Antibody Fv design against an acyl carrier protein

The target was an acyl carrier protein from Sandarakinorhabdus.

Target sequence: MTLIDQIRDVFLTELGIPEEEFAPTLAYGAIPEWDSASHMVIVTALEERFGIMFESDELVELSTVARIEEALKAKGVEDGGAA

Starting Fv, numbered sequentially along each chain: VH: DVQLQESGPSLVKPSQTLSLTCSVTGDSITNGDWSWIRKFPGNRLEYMGFVLFMDLTYYNPSLKSRISITRDTSKNQYYLDLNSVTTEDTATYYCANFLLDYWGQGTLVTVSA VL: DIVLTQSPATLSVTPGNSVSLSCRASQSIDVALHWYQQKSHESPRLLIKYASERVSGIPSRFSGSGSGTDFTLSINSVETEDFGMYFCQQDKTSNRTFGGGTKLEIK

Co-folded model of the target and the binder:
């Protein structure tokens, strides 16, 4: 699975949204399912799935799916594999 | 409908702190997350920063030593503090939601002796 | 900073004609580009998000295109209510930046 596919799994599972609502452009606050509470659920799920931890100053940058993918790559998570 | 209203002084002296309030009323949009933007004379827009739920903030690097964006969730209000202003901080100040698809009416702040 | 360069600075058009407004980014921003209209004494109004997604309630004569560094806002058959300022804004990074604007005015 690609990195974006794995991010999709986390979003679909934790937010309970249909697949068509997921896109790299999906943003925090753009749908009711992605709010401040579910944001922290998403962050925790990503940390667990990839075996990484986000610093508190990184949390503010995780505002779109595309930015999340970039942040995971910056922590060494690569396409095609789970952490 | 969500309504945003900026309030605060229209005139501030150089070296003082510019303090503005954004009041949000109407139906909840499930986020208390705000941006501040300003428009200078000559139509230049500058994104100043945002505050998210849990007080996570981002500030424009050009302002980072002078700006503070805070909130009081009990009042449904968000605040801009800009320290050490100069005449170059004269602008119309807008509050807006995080996604910038809903904006207040704007308030002109003039910095002049 | 990601610099957005809008051209032309001023565009004069007779109502009924079509126009295109350009926004060029100093580096790739993929499709993270939004377009705003601002008429005199009004707040900015979001027209197009993510390069090509028209916001609900925006007339179909507005459309956006482009990706990477080159973006276009098109207005087919300009109406008198369309005159005003148009800004592009990038959302690729948290350091969001705006273009310098294009003034659309009546000829």
């Amino acid at each position: 699975m690609t990195l974006i596919d794995q991010i999709r799994d986390v979003f679909l599972t934790e937010l309970g949204i249909p697949e068509e609502e997921f896109a790299p452009t999906l943003a925090y606050g753009a749908i009711p399912e992605w709010d401040s509470a579910s944001h922290m659920v998403i962050v925790t799920a990503l940390e667990e799935r990839f075996g990484i931890m986000f610093e508190s100053d990184e949390l503010v940058e995780l505002s779109t799916v595309a930015r999340i993918e970039e942040a995971l790559k910056a922590k060494g998570v690569e396409d095609g594999g789970a952490a | 409908d969500v309504q945003l209203q900026e309030s605060g002084p229209s005139l501030v002296k150089p070296s003082q702190t510019l303090s503005l309030t954004c009041s949000v009323t109407g139906d909840s949009i499930t986020n208390g997350d705000w941006s501040w933007i300003r428009k200078f004379p000559g139509n230049r827009l500058e994104y100043m920063g945002f505050v998210l739920f849990m007080d996570l903030t981002y500030y424009n690097p050009s302002l980072k030593s002078r700006i503070s964006i805070t909130r009081d969730t009990s009042k449904n209000q968000y605040y801009l503090d800009l320290n050490s202003v100069t005449t170059e901080d004269t602008a119309t100040y807008y509050c807006a939601n995080f996604l910038l698809d809903y904006w207040g009416q704007g308030t002109l702040v003039t910095v002049s002796a | 900073d990601i610099v957005l360069t809008q051209s032309p600075a001023t565009l004069s058009v007779t109502p009924g004609n079509s126009v295109s407004l350009s926004c060029r980014a100093s580096q790739s921003i993929d499709v993270a580009l939004h377009w705003y209209q601002q008429k005199s004494h009004e707040s900015p109004r979001l027209l197009i998000k993510y390069a090509s997604e028209r916001v609900s309630g925006i007339p179909s004569r507005f459309s956006g295109s482009g990706s990477g560094t080159d973006f276009t806002l098109s207005i087919n058959s300009v109406e008198t209510e369309d005159f005003g300022m148009y800004f592009c804004q990038q959302d690729k990074t948290s350091n969001r930046t705006f273009g310098g604007g294009t003034k659309l005015e009546i000829k």

All structures and outcomes here are computed predictions, and none was checked by experiment.

The first mutant, heavy F50N, underperformed the starting design in silico. F50, in CDR-H2, had rested against target V60, whereas the asparagine mutant could not be placed reliably on the target. A polar amide is probably a poor neighbor for valine, whose side chain offers no hydrogen bonds.

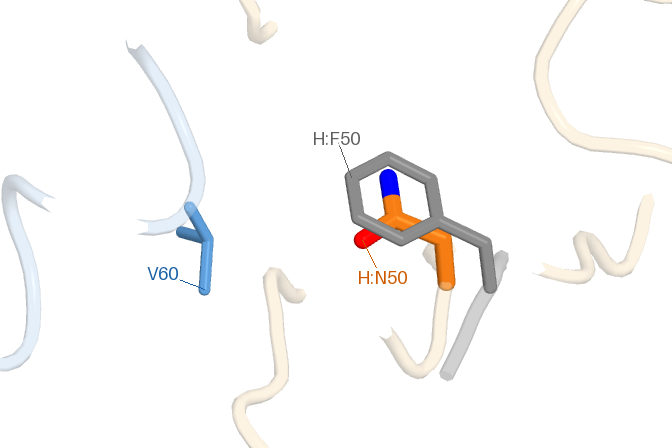
Heavy F50N beside target V60, with the old side chain in gray, the new one in orange and target residues in blue. Here and below, any dashes link polar atoms that lie close in one sampled model; the description keeps to bonds found in a majority of the models.

Light D91S also underperformed the starting design. In CDR-L3, D91 had engaged target R67 through a salt bridge and a backbone hydrogen bond. The mutant's binding geometry was uncertain, but serine is short and neutral, so loss of the charge pairing is a likely cause.

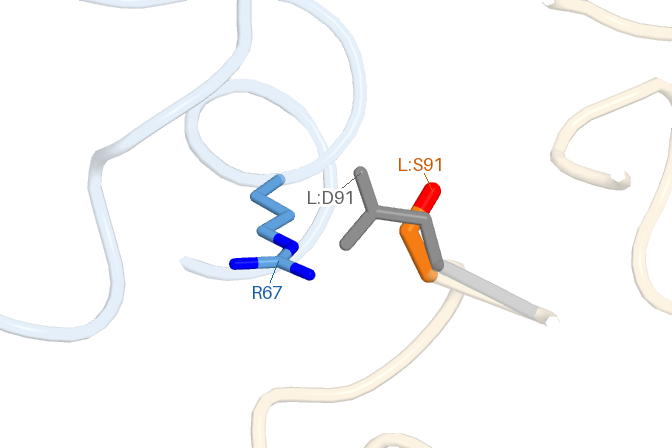
Light D91S near target R67, with the mutant overlaid on the earlier design's pose.

With heavy L56I, the design again underperformed the start. L56, in CDR-H2, had lain against L59 and V60 on a target helix, and the mutant yielded no dependable model of the complex. Isoleucine is similarly hydrophobic but branches closer to the backbone, which suggests that shape mattered here.

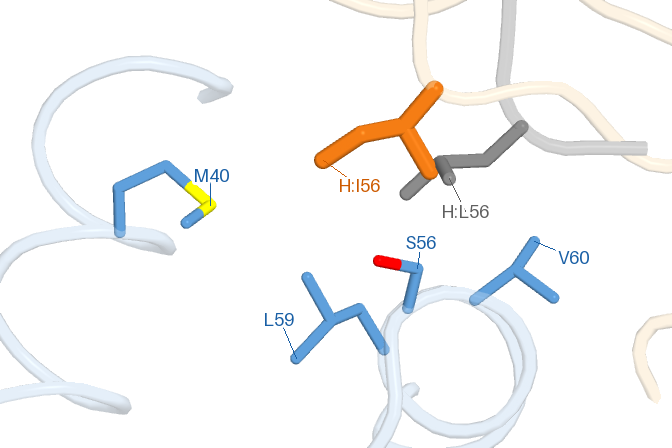
Heavy L56I with target M40, S56, L59 and V60.

Heavy L99H underperformed the starting design too. The CDR-H3 leucine had covered A30 in a target loop, while histidine left the docking unresolved. A flat, polar ring may be ill suited to an alanine methyl group.

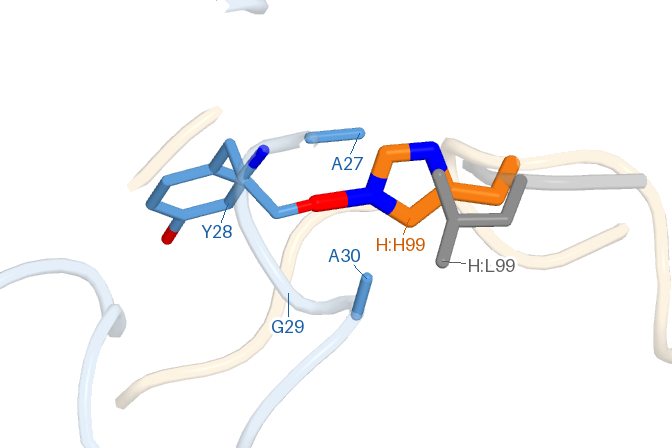
Heavy L99H beside target A27, Y28, G29 and A30.

The substitution light V31T underperformed the start in silico. V31, in CDR-L1, had only grazed target T25, yet exchanging a methyl for a hydroxyl left no trustworthy placement. So faint a contact does not explain the result.

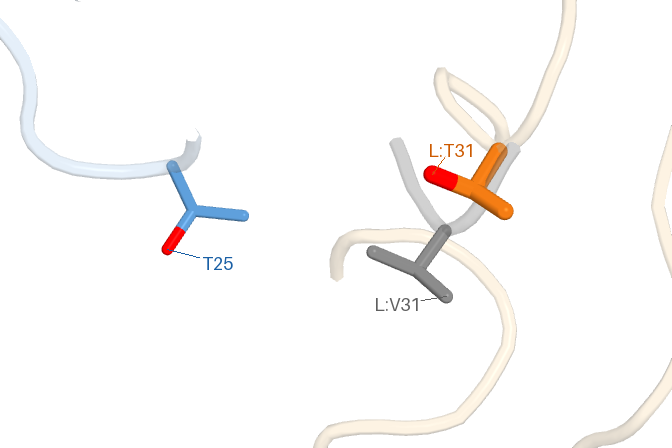
Light V31T near target T25.

Heavy L52F outperformed the starting design and became the best design so far. The CDR-H2 leucine had scarcely reached target Y28 and V60, whereas phenylalanine settled against both. The larger ring probably filled space between the tyrosine in a loop and the valine on a helix. An unfavorable approach of light R96 to target R67, both positive, also disappeared.

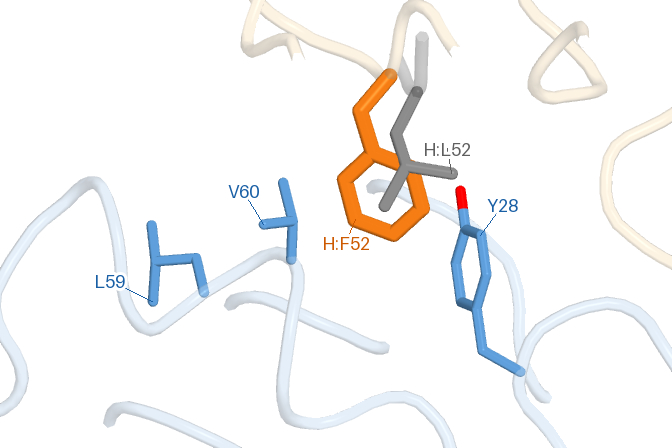
Heavy L52F with target Y28, L59 and V60.

Adding light E53Q gave a mutant that outperformed the L52F design, and the substitution was kept. In CDR-L2, glutamate had made only marginal contact with target T25, while glutamine formed a hydrogen bond to it. The amide has a similar reach, can donate as well as accept hydrogen bonds, and removes a negative charge facing an acidic protein. Either difference could have helped.

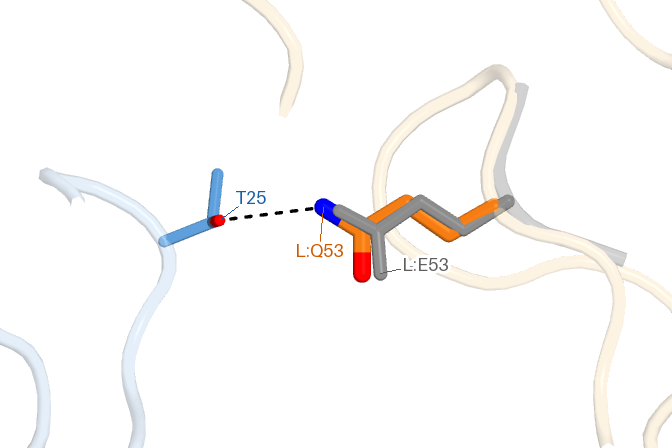
Light E53Q beside target T25.

The reversion heavy F52L underperformed the best design so far by a wide margin. Without the ring against target Y28 and V60, no convincing arrangement of the complex emerged. This supported the view that phenylalanine filled the site better, even with light Q53 present.

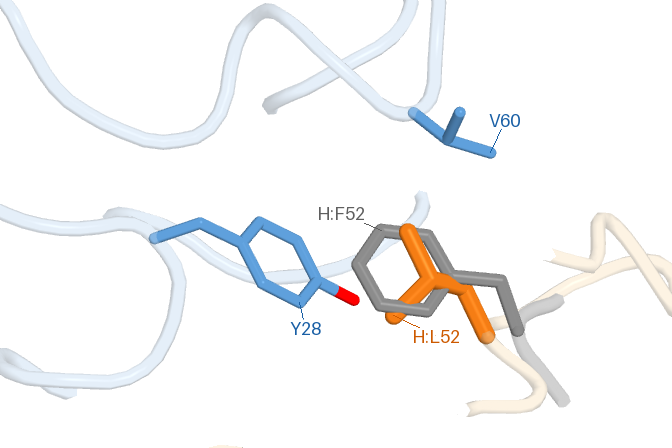
Heavy F52L with target Y28 and V60.

The double mutant heavy F50L/light S94N outperformed the best design so far, and both substitutions were carried forward. Heavy L50 gave up the phenylalanine's contact with target V60 and made no lasting one of its own. In CDR-L3, S94 had by this stage only brushed target E61 and R67. N94 hydrogen-bonded to both and to the backbone of target V60, and it also leaned against E61 and bonded to it through its own backbone.

Light K92 gained a backbone hydrogen bond to target R67, although light R96 moved close to that arginine again. The new bonds suggested a role for asparagine, but this mutant alone could not divide the credit. It did show that heavy position 50 could do without an aromatic ring, at least alongside light N94.

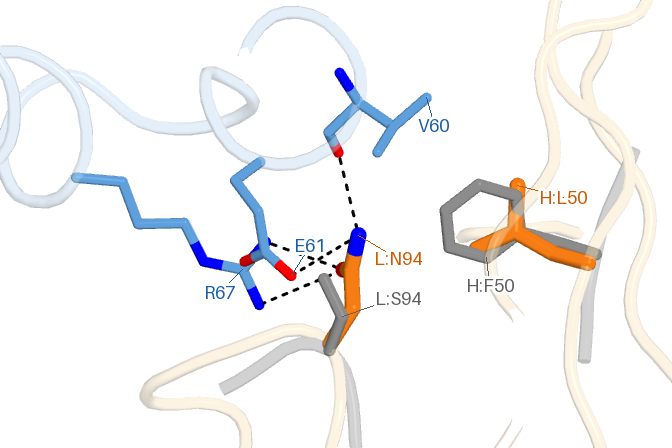
Light S94N and heavy F50L with target V60, E61 and R67.

Heavy I29S outperformed that double mutant in silico and was retained. Neither isoleucine nor serine at this CDR-H1 position touched the target consistently, so the contacts leave the gain unexplained. An indirect effect on the loop's shape is possible.

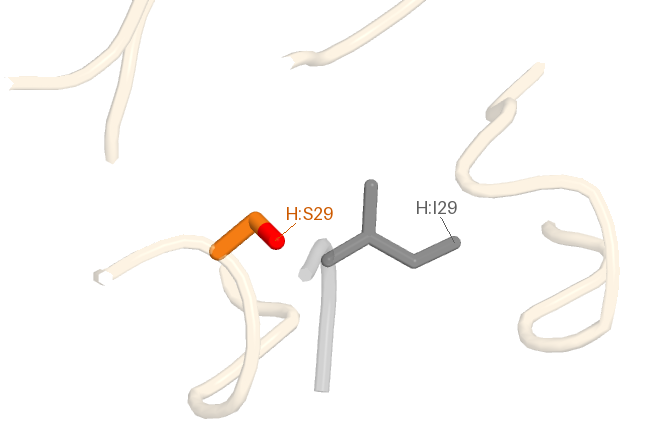
Heavy I29S, with no target residue close enough to be drawn.

With heavy F52V, the mutant underperformed the best design so far. Valine still met target V60 but lost the contact that phenylalanine had with target Y28. Together with the leucine results, this suggested that the position needed enough bulk to span both residues, and perhaps an aromatic ring to face the tyrosine.

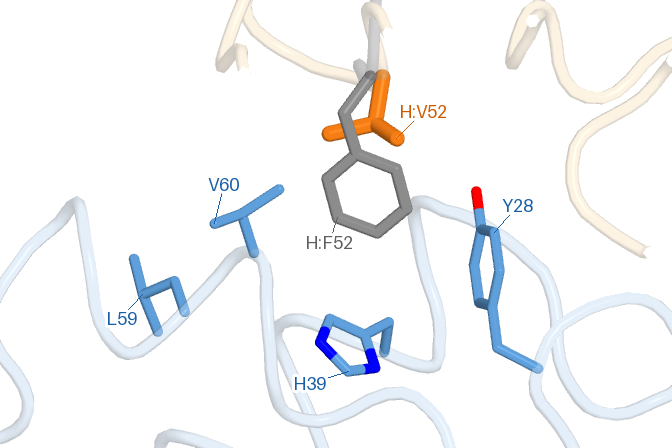
Heavy F52V with target Y28, H39, L59 and V60.

The reversion light N94S underperformed the best design so far. Serine kept a hydrogen bond to target R67 but lost the asparagine's interactions with E61 and the V60 backbone. Because heavy L50 stayed in place, this mutant isolated a benefit of N94. Its longer side chain, with both donor and acceptor groups, probably bridged partners that a short hydroxyl could not reach together.

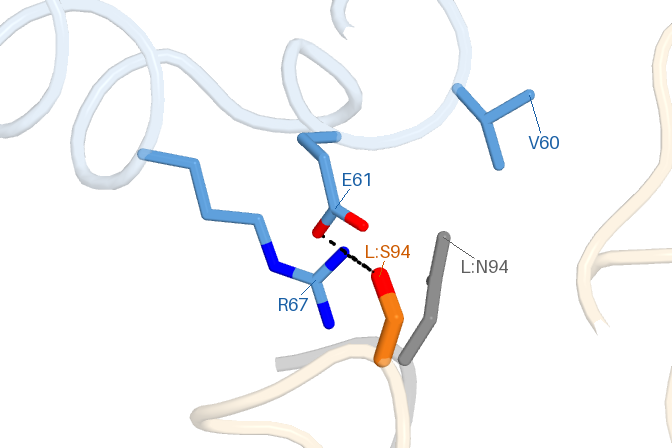
Light N94S with target V60, E61 and R67.

Light V31P/T93I underperformed the best design so far. P31, like the valine before it, only skimmed target T25. In CDR-L3, T93 had made a backbone hydrogen bond to target R67, whereas I93 hardly met that residue. The arginine also lost its salt bridge with light D91 and its bond to the light K92 backbone. Light D30 no longer lay near the like charge of target E70, but that relief evidently did not compensate. The loosened hold on R67 was a plausible cause, though it could not be assigned to either substitution alone.

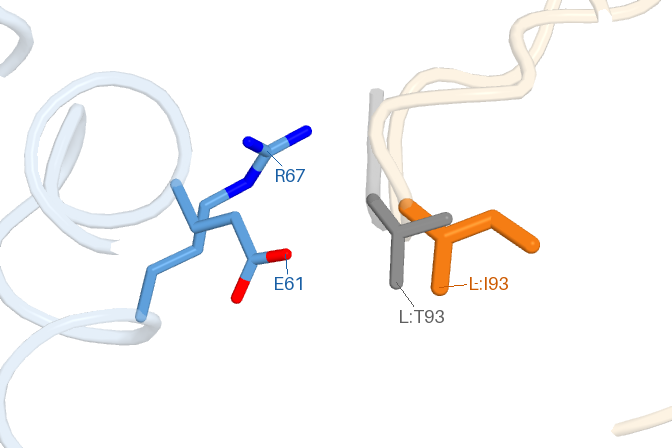
Light T93I, from the V31P/T93I mutant, with target E61 and R67.

Light D91G underperformed the best design so far heavily. Glycine lost both the salt bridge and the backbone hydrogen bond to target R67, keeping only a glancing contact. The backbone bonds from light K92 and T93 to R67 vanished too, as did the bond from light N94 to the target V60 backbone. Since serine had also fared poorly here, the aspartate probably held the arginine where the rest of the loop could reach it. Glycine's flexibility may have added to the damage.

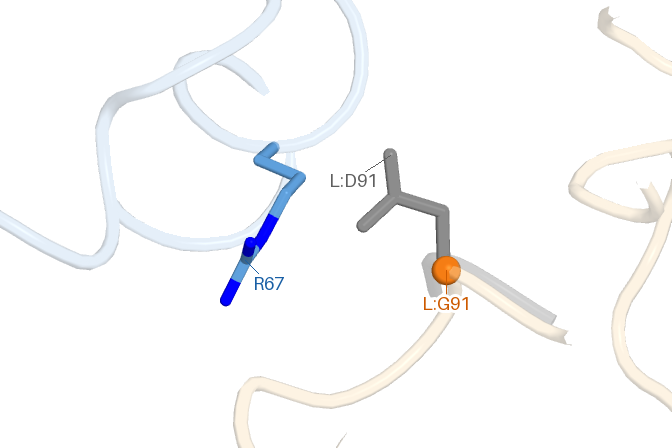
Light D91G beside target R67.

Light T93S performed about level with the best design so far and was not adopted. Serine preserved the backbone hydrogen bond to target R67, and heavy N31 picked up a contact with target Y28 without evident benefit. The threonine methyl thus seemed dispensable, as might be expected for a bond made by the main chain.

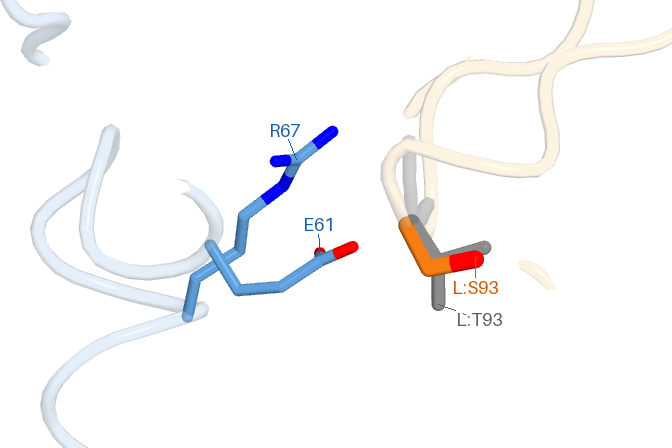
Light T93S with target E61 and R67.

The mutant light N94Y greatly underperformed the best design so far. Asparagine had fitted among target V60, E61 and R67, while tyrosine gave no credible model of the bound state. Its ring was probably too bulky and its hydroxyl too far out to reproduce those hydrogen bonds. With serine apparently too short, this site seemed to favor a polar side chain of intermediate size.

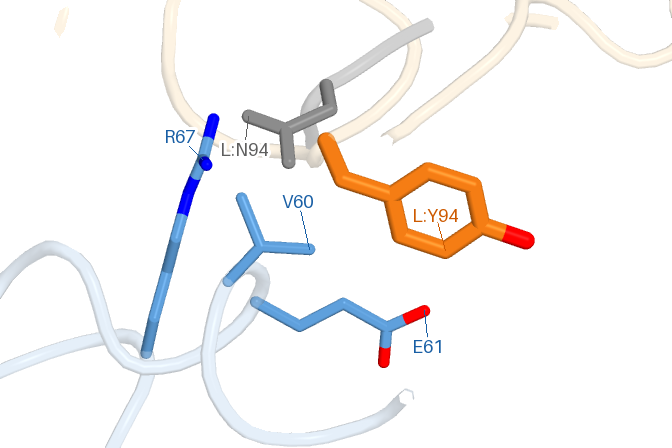
Light N94Y with target V60, E61 and R67.

By a large margin, heavy D33P underperformed the best design so far. In CDR-H1, D33 had both pressed against target Y28 and hydrogen-bonded to it, but proline kept only the packing. Other contacts fell away, those of heavy L56 with target S56, heavy F98 with target Y28 and heavy L99 with target G29. Losing the hydrogen bond, constraining the backbone, or both may have shifted the heavy chain's fit.

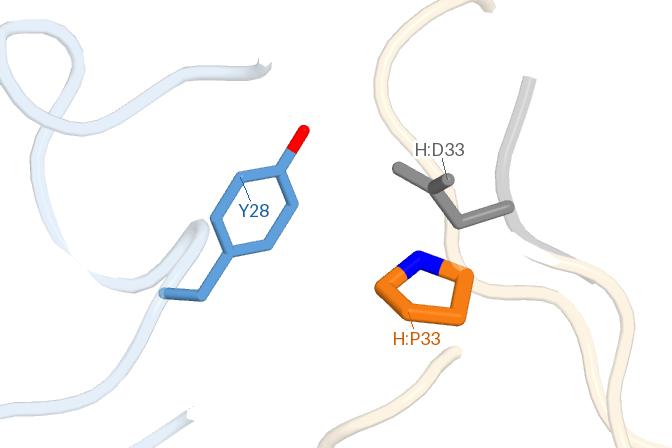
Heavy D33P beside target Y28.

Heavy F53L underperformed the best design so far in silico. The CDR-H2 phenylalanine had spread across target Y28, S36, H39 and M40, whereas leucine reached only S36 and M40. The salt bridge between light D91 and target R67 was lost as well. The smaller side chain probably could not cover the tyrosine and histidine rings, and may have let the whole interface shift.

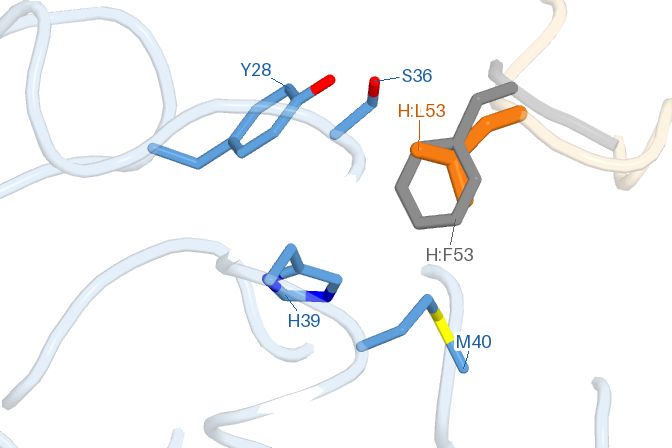
Heavy F53L with target Y28, S36, H39 and M40.

The best design overall carried heavy I29S/F50L/L52F and light E53Q/S94N. It far outperformed the starting design in silico, and its interface was predicted with confidence.

Final sequence: VH: DVQLQESGPSLVKPSQTLSLTCSVTGDSSTNGDWSWIRKFPGNRLEYMGLVFFMDLTYYNPSLKSRISITRDTSKNQYYLDLNSVTTEDTATYYCANFLLDYWGQGTLVTVSA VL: DIVLTQSPATLSVTPGNSVSLSCRASQSIDVALHWYQQKSHESPRLLIKYASQRVSGIPSRFSGSGSGTDFTLSINSVETEDFGMYFCQQDKTNNRTFGGGTKLEIK

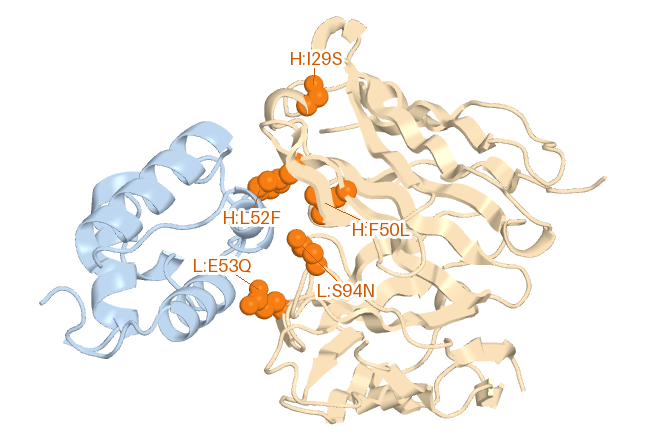
The whole final complex, with the target in pale blue, the binder in pale orange and side chains that differ from the start as orange spheres.

The predictions favored a binder that surrounded target Y28 with the heavy chain and held target R67 with the light chain. On the heavy side, this meant phenylalanine at 52 to span target Y28 and V60, phenylalanine at 53 to cover Y28 and the helix bearing S36, H39 and M40, and aspartate at 33 to hydrogen-bond to Y28. Heavy F98 also lay against the tyrosine but was never varied. Leucine was preferred at heavy 56, beside target S56 and L59, and at heavy 99, over target G29 and A30. Serine at heavy 29 was favored for reasons the contacts did not reveal.

On the light side, the predictions favored aspartate at 91 to pair with target R67, backbone hydrogen bonds from 91 through 93 with threonine or serine at 93, and asparagine at 94 to link target V60, E61 and R67. Light K92 added a salt bridge to target E70, and glutamine at light 53 suited target T25 better than glutamate.

The changes disfavored in silico were smaller aliphatic side chains at heavy 52 and 53, asparagine at heavy 50, isoleucine at heavy 56, histidine at heavy 99 and proline at heavy 33. In the light chain, they were removal of the charge at 91, serine or tyrosine at 94, threonine at 31, and the V31P/T93I pair.